# Recognition of a heptosyltransferase by a minibinder

The target was a lipopolysaccharide heptosyltransferase family protein from a Gammaproteobacteria bacterium.

Target sequence: MERENKRFLIALLRFHGDMVLITPLISTIKRLYPHATIDVLVYKGTAKVLLDDYRINKTYEAHLSSETSFLKKIYKEIRLCLDLKKEKYDYAIFLTTQWRMALFSRLISDAKRAGVGDPKRRGAFWKNSFDVIFPEVGDNHILERKTLILNFFRF

Starting binder sequence: EEFEEYFERNLDEAFEAARRLKKMLKKDEKDEESVDALIKAVFEFLDRFGGLLDIMDDVDDGDDDAVDKALERFLRVLDKVLEKMEEIMEKKEQ

The predicted pose of the binder on its target:
Amino acid sequence: MERENKRFLIALLRFHGDMVLITPLISTIKRLYPHATIDVLVYKGTAKVLLDDYRINKTYEAHLSSETSFLKKIYKEIRLCLDLKKEKYDYAIFLTTQWRMALFSRLISDAKRAGVGDPKRRGAFWKNSFDVIFPEVGDNHILERKTLILNFFRF
Amino acid sequence: EEFEEYFERNLDEAFEAARRLKKMLKKDEKDEESVDALIKAVFEFLDRFGGLLDIMDDVDDGDDDAVDKALERFLRVLDKVLEKMEEIMEKKEQ
């Protein structure tokens, strides 16, 4: 069935500690789609806790503004955007609220895309960048959104 | 107040870079000098908007539509920029 070969992007642009929170989401995806391809998009240098997770197919790295020369930064950003567009994701889940996340979501508009709510992201551009926006939760947890995540994947 | 002037100046500079880029996207890239000029214009555009995005990350977008307008204008140009740069990068790999 088409469902079994689905391609997922999970994007989380946060510093250390939060990467372990992706693991329950990966488990949920693999339970629903055992043959899913799962790519992640994270800040450079923050993916080390995920290196041993065999369920992750590819890790895309977004740059921190202070770590790369100007020309190298711009070239890598262009390449990242092009690579994400070419992957033809079926589902994408954007777990942080940088404007870059909304732009990445707009670039892969063929995917079914989830974003997260935030008090600073209430306008039309943010709301129109995603097919579903999970409600605001405290600092910590996609896990508190389990029912909404399951409903997202069923539709 | 000081933030509003800083934001508006950065917005103006970013869209001036976008305007210069749009003129160059209409031209054929028939020689190496034309391609180099286009690449520099693309990098200037992306650098200016990247800086603007960093500024906007900390801004509440619920008070006025300035952030929304900047992002919509940026998105309209971004797709064309990515298409053109992909084309250039593929030619240079040959």

All structures and binding effects described here were computed, and none was measured.

## The helices facing target Leu103 and Leu107

Round 1 made the swaps G50D and D79F, and predicted binding was greatly reduced relative to the starting design, which remained the template for further changes. Binder Gly50 in helix 2 had lacked a steady partner, and Asp79 in helix 3 had only grazed target Leu107. The variant could not be placed reliably on the target, and these sparse contacts did not explain why.

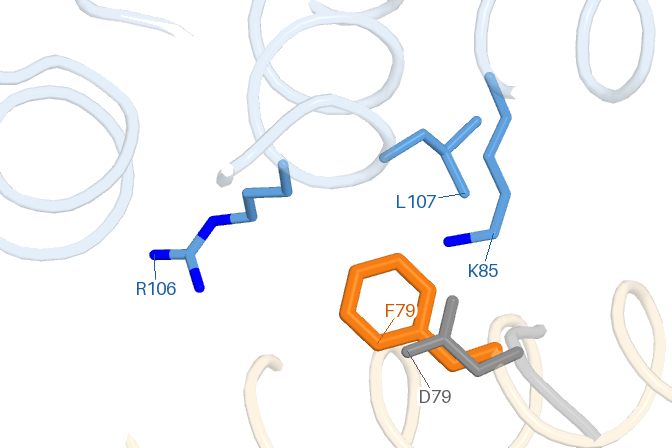
D79F beside target Lys85, Arg106 and Leu107, with the old side chain in gray, the new one in orange and target residues in blue. In every panel, a dashed line is a polar contact in that particular model; the text counts only contacts that most of the models share.

With D36A and L53Y in round 2, predicted affinity was much lower. Binder position 36 made no lasting contact in either form. Leu53 had rested on target Leu103, and tyrosine reached Arg100 as well, but packing elsewhere against target Ile78, Trp99 and Leu107 was lost. The larger ring may have unsettled the fit of both helices.

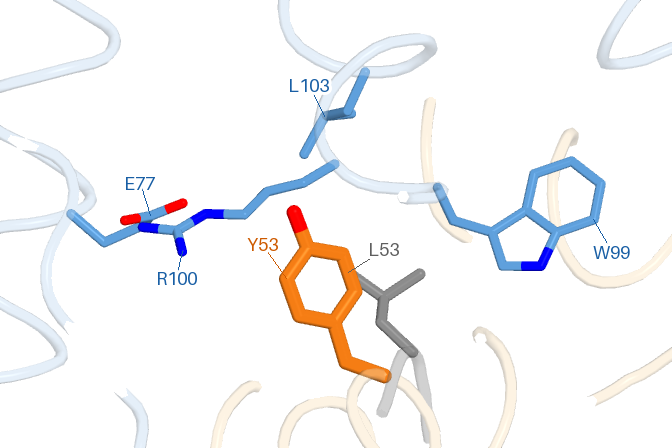
L53Y with target Glu77, Trp99, Arg100 and Leu103.

Round 3 paired D47E with L53Y, and the modelled interaction became far weaker. Binder Asp47 had lain against target Phe70, and Leu53 against Leu103, but no dependable binding arrangement emerged for the variant. Both swaps enlarged side chains on helix 2, so either could have crowded the interface.

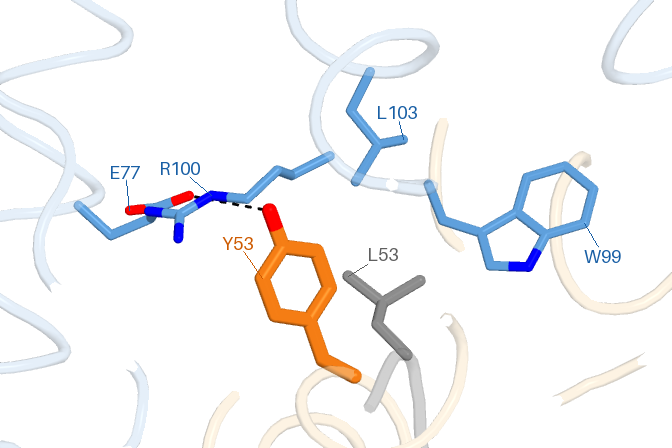
L53Y among target Glu77, Trp99, Arg100 and Leu103.

In round 4, L78M and M85V were predicted to be severely damaging. Binder position 78 lost its packing on target Leu107. Where Met85 had pressed against target Ile78, valine merely brushed Ile78 and Leu82, and distant hydrogen bonds to target Arg121 and Ala124 also disappeared. Short, branched valine probably lacked the reach needed here.

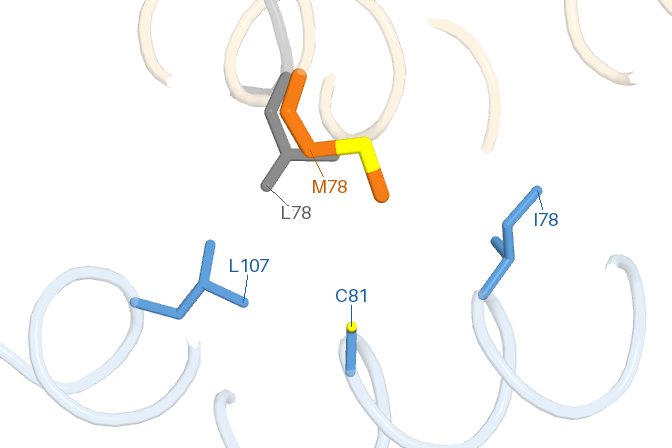
L78M near target Ile78, Cys81 and Leu107.

## Around target Trp99 and Phe125

Predicted affinity decreased sharply with M56F and E72D in round 5. The backbone of binder Met56 had hydrogen-bonded to target Trp99, while Glu72 had formed a salt bridge with target Arg106 and leaned on Phe125. A rigid ring might have crowded Trp99, or the shorter acid fallen short of Arg106, but the variant's placement was too uncertain to tell.

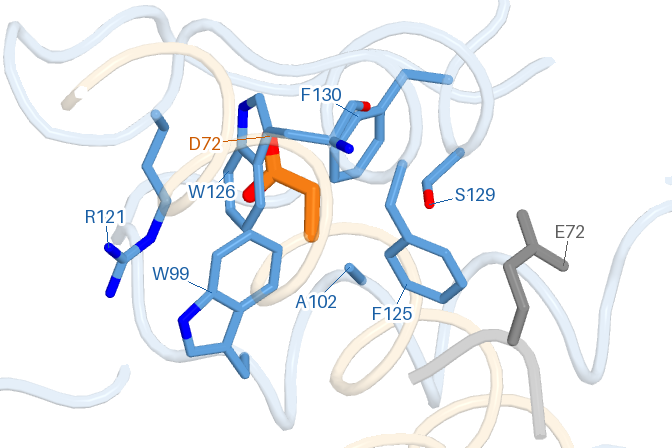
E72D, with the variant overlaid on the template's pose, near target Trp99, Arg121, Phe125 and Trp126.

Round 6 introduced L71N and E86L, which greatly reduced predicted binding. Binder Leu71 had nestled against target Trp99 and Phe125, and Glu86 had touched target Leu82 and paired with Lys86. No convincing complex was obtained. Polar asparagine was plausibly a poor partner for two aromatic rings, although its effect was not separated from removal of the charge.

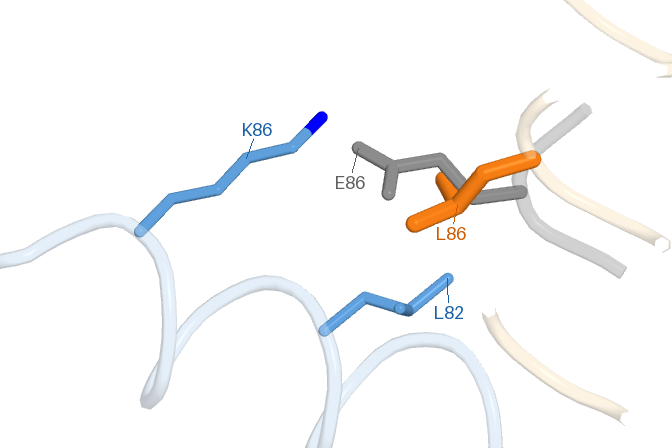
E86L beside target Leu82 and Lys86, with the variant superimposed on the template's pose.

D57E and F74S, in round 7, gave a far weaker modelled interaction with no well-defined orientation. Binder Asp57 had contacted target Gln98, hydrogen-bonded to the Trp99 backbone and held Arg121 through a salt bridge and a backbone hydrogen bond. Such a network is sensitive to distance, so an extra methylene could have disrupted it. Serine at binder position 74 also removed the ring that had covered target Leu103.

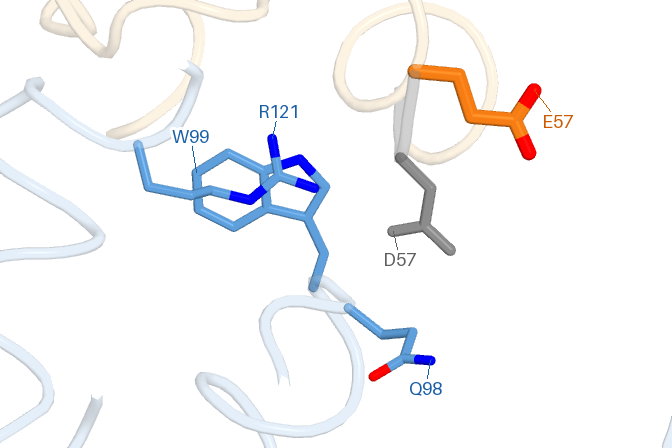
D57E with target Gln98, Trp99 and Arg121, the variant being laid onto the template's pose.

## The target's Ile78 helix and Arg100

Round 8 combined F43H with L46V, and predicted affinity was much lower. Binder Phe43 had spanned target Phe70, Leu71, Ile74, Tyr75 and Ile78, with Leu46 alongside on Ile74 and Ile78. The variant found no clear position on the target. A polar ring and a shortened neighbour may together have matched this hydrophobic surface poorly.

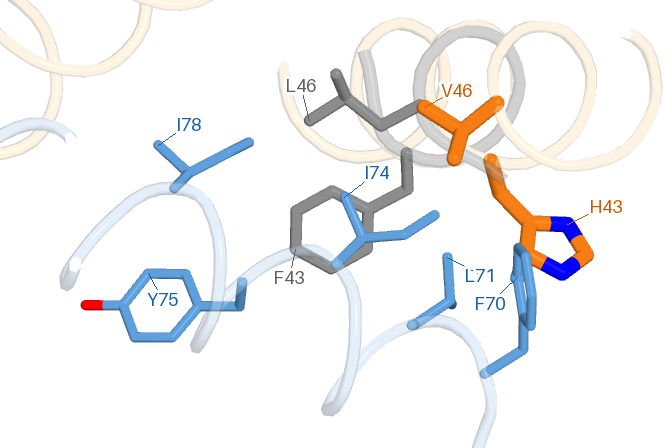
F43H and L46V facing target Phe70, Leu71, Ile74, Tyr75 and Ile78.

The swaps of round 9, D60Y and L82M, reduced predicted binding. In the binder loop, Asp60 had lain against target Lys120, whereas tyrosine met Trp99 and made a backbone hydrogen bond to Arg121. Binder Asp57 and Val59 lost their own backbone bonds to that arginine. Met82 kept the leucine's contacts with target Ile78, Cys81 and Leu82 but not Leu107. New contacts, including one between binder Gly62 and target Gly123, apparently did not repay these losses.

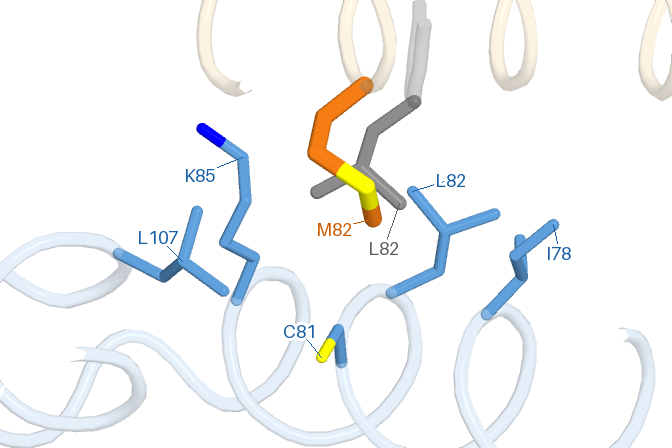
L82M among target Ile78, Cys81, Leu82, Lys85 and Leu107.

Round 10 combined F43G with G50D, and predicted affinity increased, making this variant the template. Glycine gave up the broad packing of binder Phe43, leaving only faint contact with target Phe70 and Ile74. Position 50, previously unengaged, gained a salt bridge and a backbone hydrogen bond with target Arg100, despite lying near the like charge of target Glu77. Binder Asp54 and Asp57 also formed salt bridges with Arg100, and Leu53 settled against it.

Surrounding the arginine with acids may have outweighed the lost hydrophobic contact. Neither swap was tested alone, however, and round 1 showed that the result with G50D depended on the accompanying change.

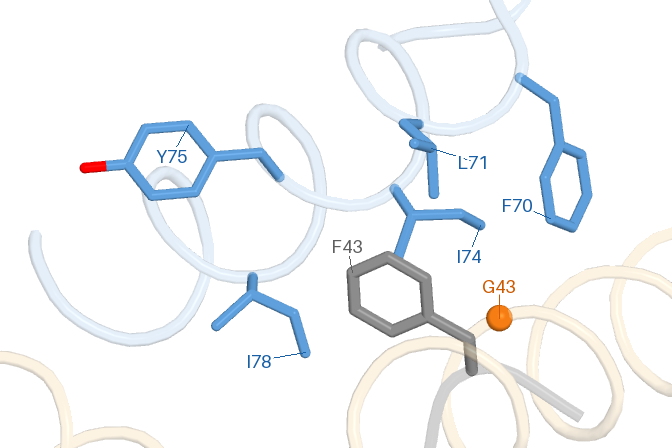
F43G opposite target Phe70, Leu71, Ile74, Tyr75 and Ile78.

Predicted binding was essentially unchanged by D54V and L78I in round 11, and neither was kept. Valine removed the salt bridge from binder Asp54 to target Arg100, and Asp50 lost its bonds to the same residue. Isoleucine gave up the marginal contact of binder Leu78 with target Leu107. Possibly in compensation, Asp50 no longer lay near target Glu77, and binder Phe49 gained packing on target Leu103.

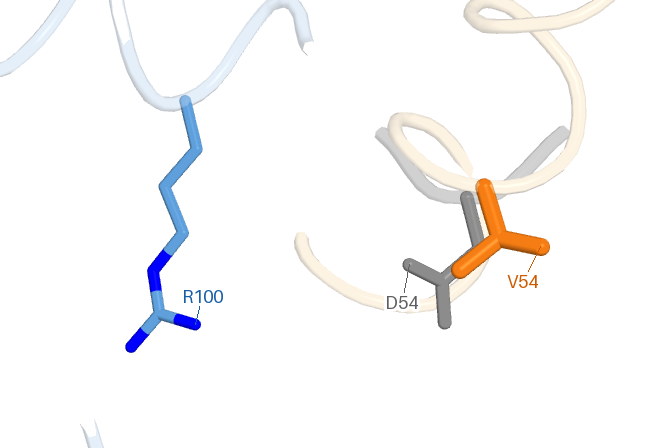
D54V beside target Arg100.

In round 12, L53A and L82F made the modelled interaction much weaker and left its geometry unresolved. Binder Leu53 had contacted target Arg100 and Leu103, while binder Leu82 had fitted against target Ile78, Cys81 and Leu82. Alanine may have left a gap at the first site, and phenylalanine may have overfilled the second.

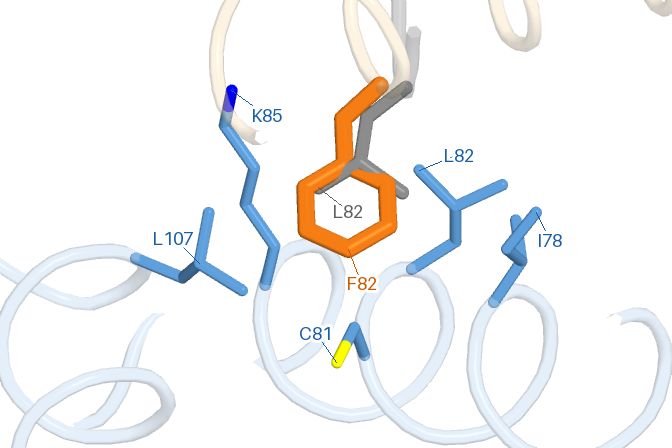
L82F with target Ile78, Cys81, Leu82, Lys85 and Leu107.

L46M and M85F were predicted to be damaging in round 13. Binder Leu46 had touched both target Ile74 and Ile78, but methionine retained only Ile74. Phe85 met Ile78 as Met85 had. Around target Arg100, binder Asp50 lost its backbone hydrogen bond and Asp57 its salt bridge. Both swaps preserved hydrophobic character, suggesting that shape mattered as well.

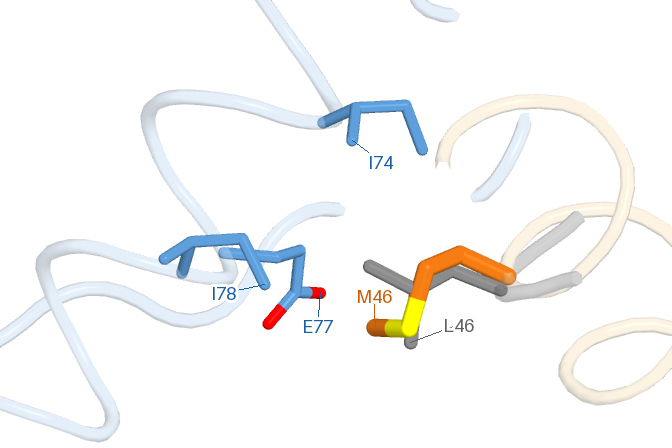
L46M near target Ile74, Glu77 and Ile78.

## Binder helix 3 and the adjoining loop

Round 14 introduced D63Q and L78M, and predicted binding improved; both swaps entered the template. Binder Gln63 only skimmed target Arg122, as the aspartate had, and Met78 exchanged a light touch on target Leu107 for equally light ones on Ile78 and Cys81. Elsewhere, binder Ile39 gained packing on target Leu71 and Ile74, and Asp58 a backbone hydrogen bond to target Lys120. Binder Asp50 was no longer close to target Glu77, although Leu46 lost target Ile78 and Glu72 its salt bridge to Arg106.

The direct contacts explained little, so the gain may have come from a shift in how the binder sat. Credit could not be divided between the swaps, and L78M had accompanied a large loss in round 4, with a different partner and template.

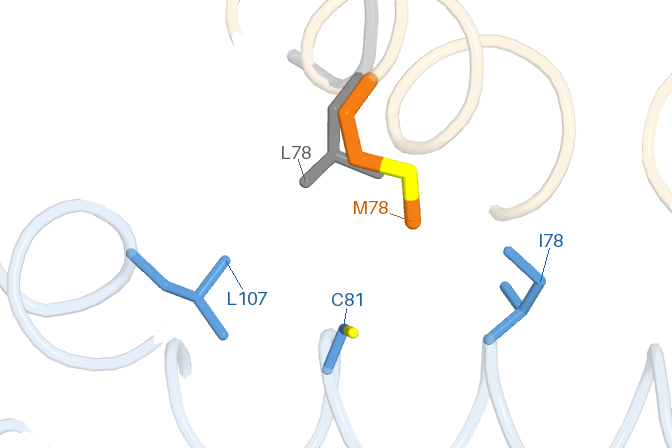
L78M alongside target Ile78, Cys81 and Leu107.

L75I and E86P, in round 15, were predicted to be tolerated, with no clear gain, and were not carried forward. Binder Ile75 preserved the leucine's packing on target Leu103, Arg106 and Phe125. Proline abolished the salt bridge to target Lys86 and scarcely reached target Leu82. That ion pair therefore seemed dispensable, even when replaced by a residue that usually strains helices.

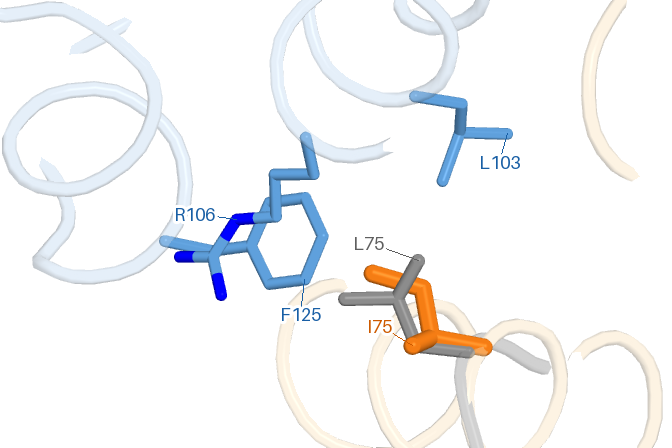
L75I against target Leu103, Arg106 and Phe125.

## From target Phe70 to the Lys120 loop

After K40Y and E72D in round 16, predicted affinity was about the same, and the template was retained. Binder Lys40 had hardly reached target Phe70, whereas tyrosine lay against Phe70 and Leu71. Other packing was redistributed, with losses on target Tyr75 perhaps offsetting the gains. Binder Asp72 kept the glutamate's contact with target Phe125. This cast suspicion on M56F in round 5, though Glu72 had then still had a salt bridge to lose.

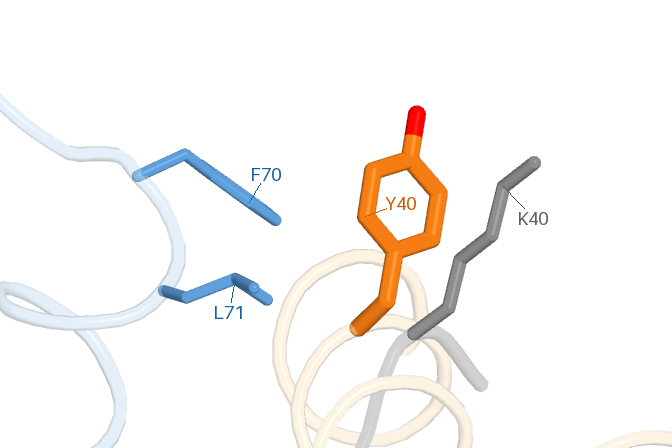
K40Y beside target Phe70 and Leu71.

Round 17 paired K40Y with L53Y, and predicted affinity decreased steeply. Binder Tyr40 again made firmer contact with target Phe70, and Tyr53 met Arg100 and Leu103 just as leucine had. However, binder Asp50 and Asp54 lost their bonds to Arg100. Because K40Y had been tolerated in round 16 and every variant carrying L53Y had fared badly, bulk at position 53 was the likelier cause.

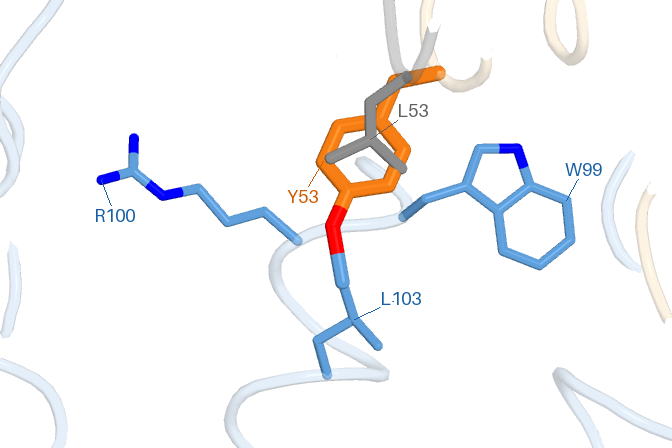
L53Y facing target Trp99, Arg100 and Leu103.

In round 18, D61E and D68N were predicted to be highly damaging, and no trustworthy bound arrangement resulted. Binder Asp61 had rested against target Trp99, Arg121 and Arg122 while hydrogen-bonding to the backbones of Lys120, Arg122 and Gly123. Asp68 had contacted target Phe125 and bonded to its backbone. Lengthening one acid and neutralizing the other probably spoiled these closely spaced bonds, although either swap might have dominated.

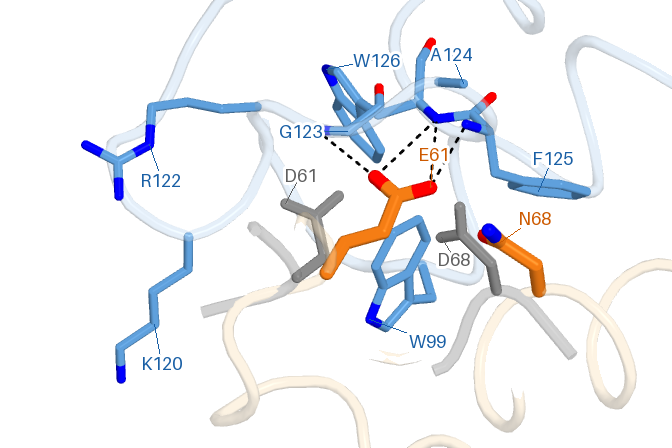
D61E and D68N with target Trp99, Lys120, Arg122, Gly123, Ala124, Phe125 and Trp126.

## The interface as a whole

The best design came from round 14 and carried F43G, G50D, D63Q and L78M. Its predicted affinity was much higher than that of the starting binder, and its interface was modelled with confidence.

Final binder sequence: EEFEEYFERNLDEAFEAARRLKKMLKKDEKDEESVDALIKAVGEFLDRFDGLLDIMDDVDDGQDDAVDKALERFLRVMDKVLEKMEEIMEKKEQ

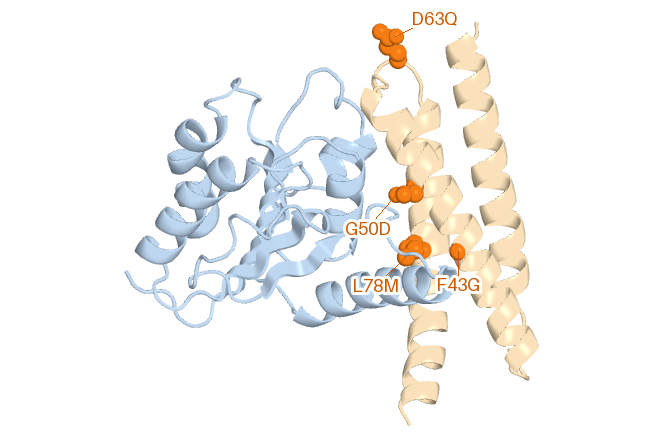
The whole final complex, with the target in pale blue, the binder in pale orange and side chains that differ from the start as orange spheres.

The predictions favored a binder that met this target's basic residues and exposed backbone with short acids. Binder Asp50 and Asp54 paired with target Arg100, though losing those pairs was tolerated when other contacts shifted. Asp57, Asp61 and Asp68 engaged target Trp99 and the stretch from Lys120 to Phe125. Hydrophobic side chains carried much of the rest: binder Leu53, Leu71, Phe74 and leucine or isoleucine at 75 covered the patch formed by target Trp99, Leu103 and Phe125, while binder Ile39, Leu82, Met85 and Met89 followed the target's Ile78 helix. Neither a ring at binder position 43 nor an acid at 86 appeared essential.

The clearest thing to avoid was tyrosine at binder position 53. With less certainty, since all swaps came in pairs, the predictions also disfavored longer acids at 57 and 61, a neutral residue at 68, polar residues at 71 and 74, and changes of size or shape at 46, 53, 56, 82 and 85.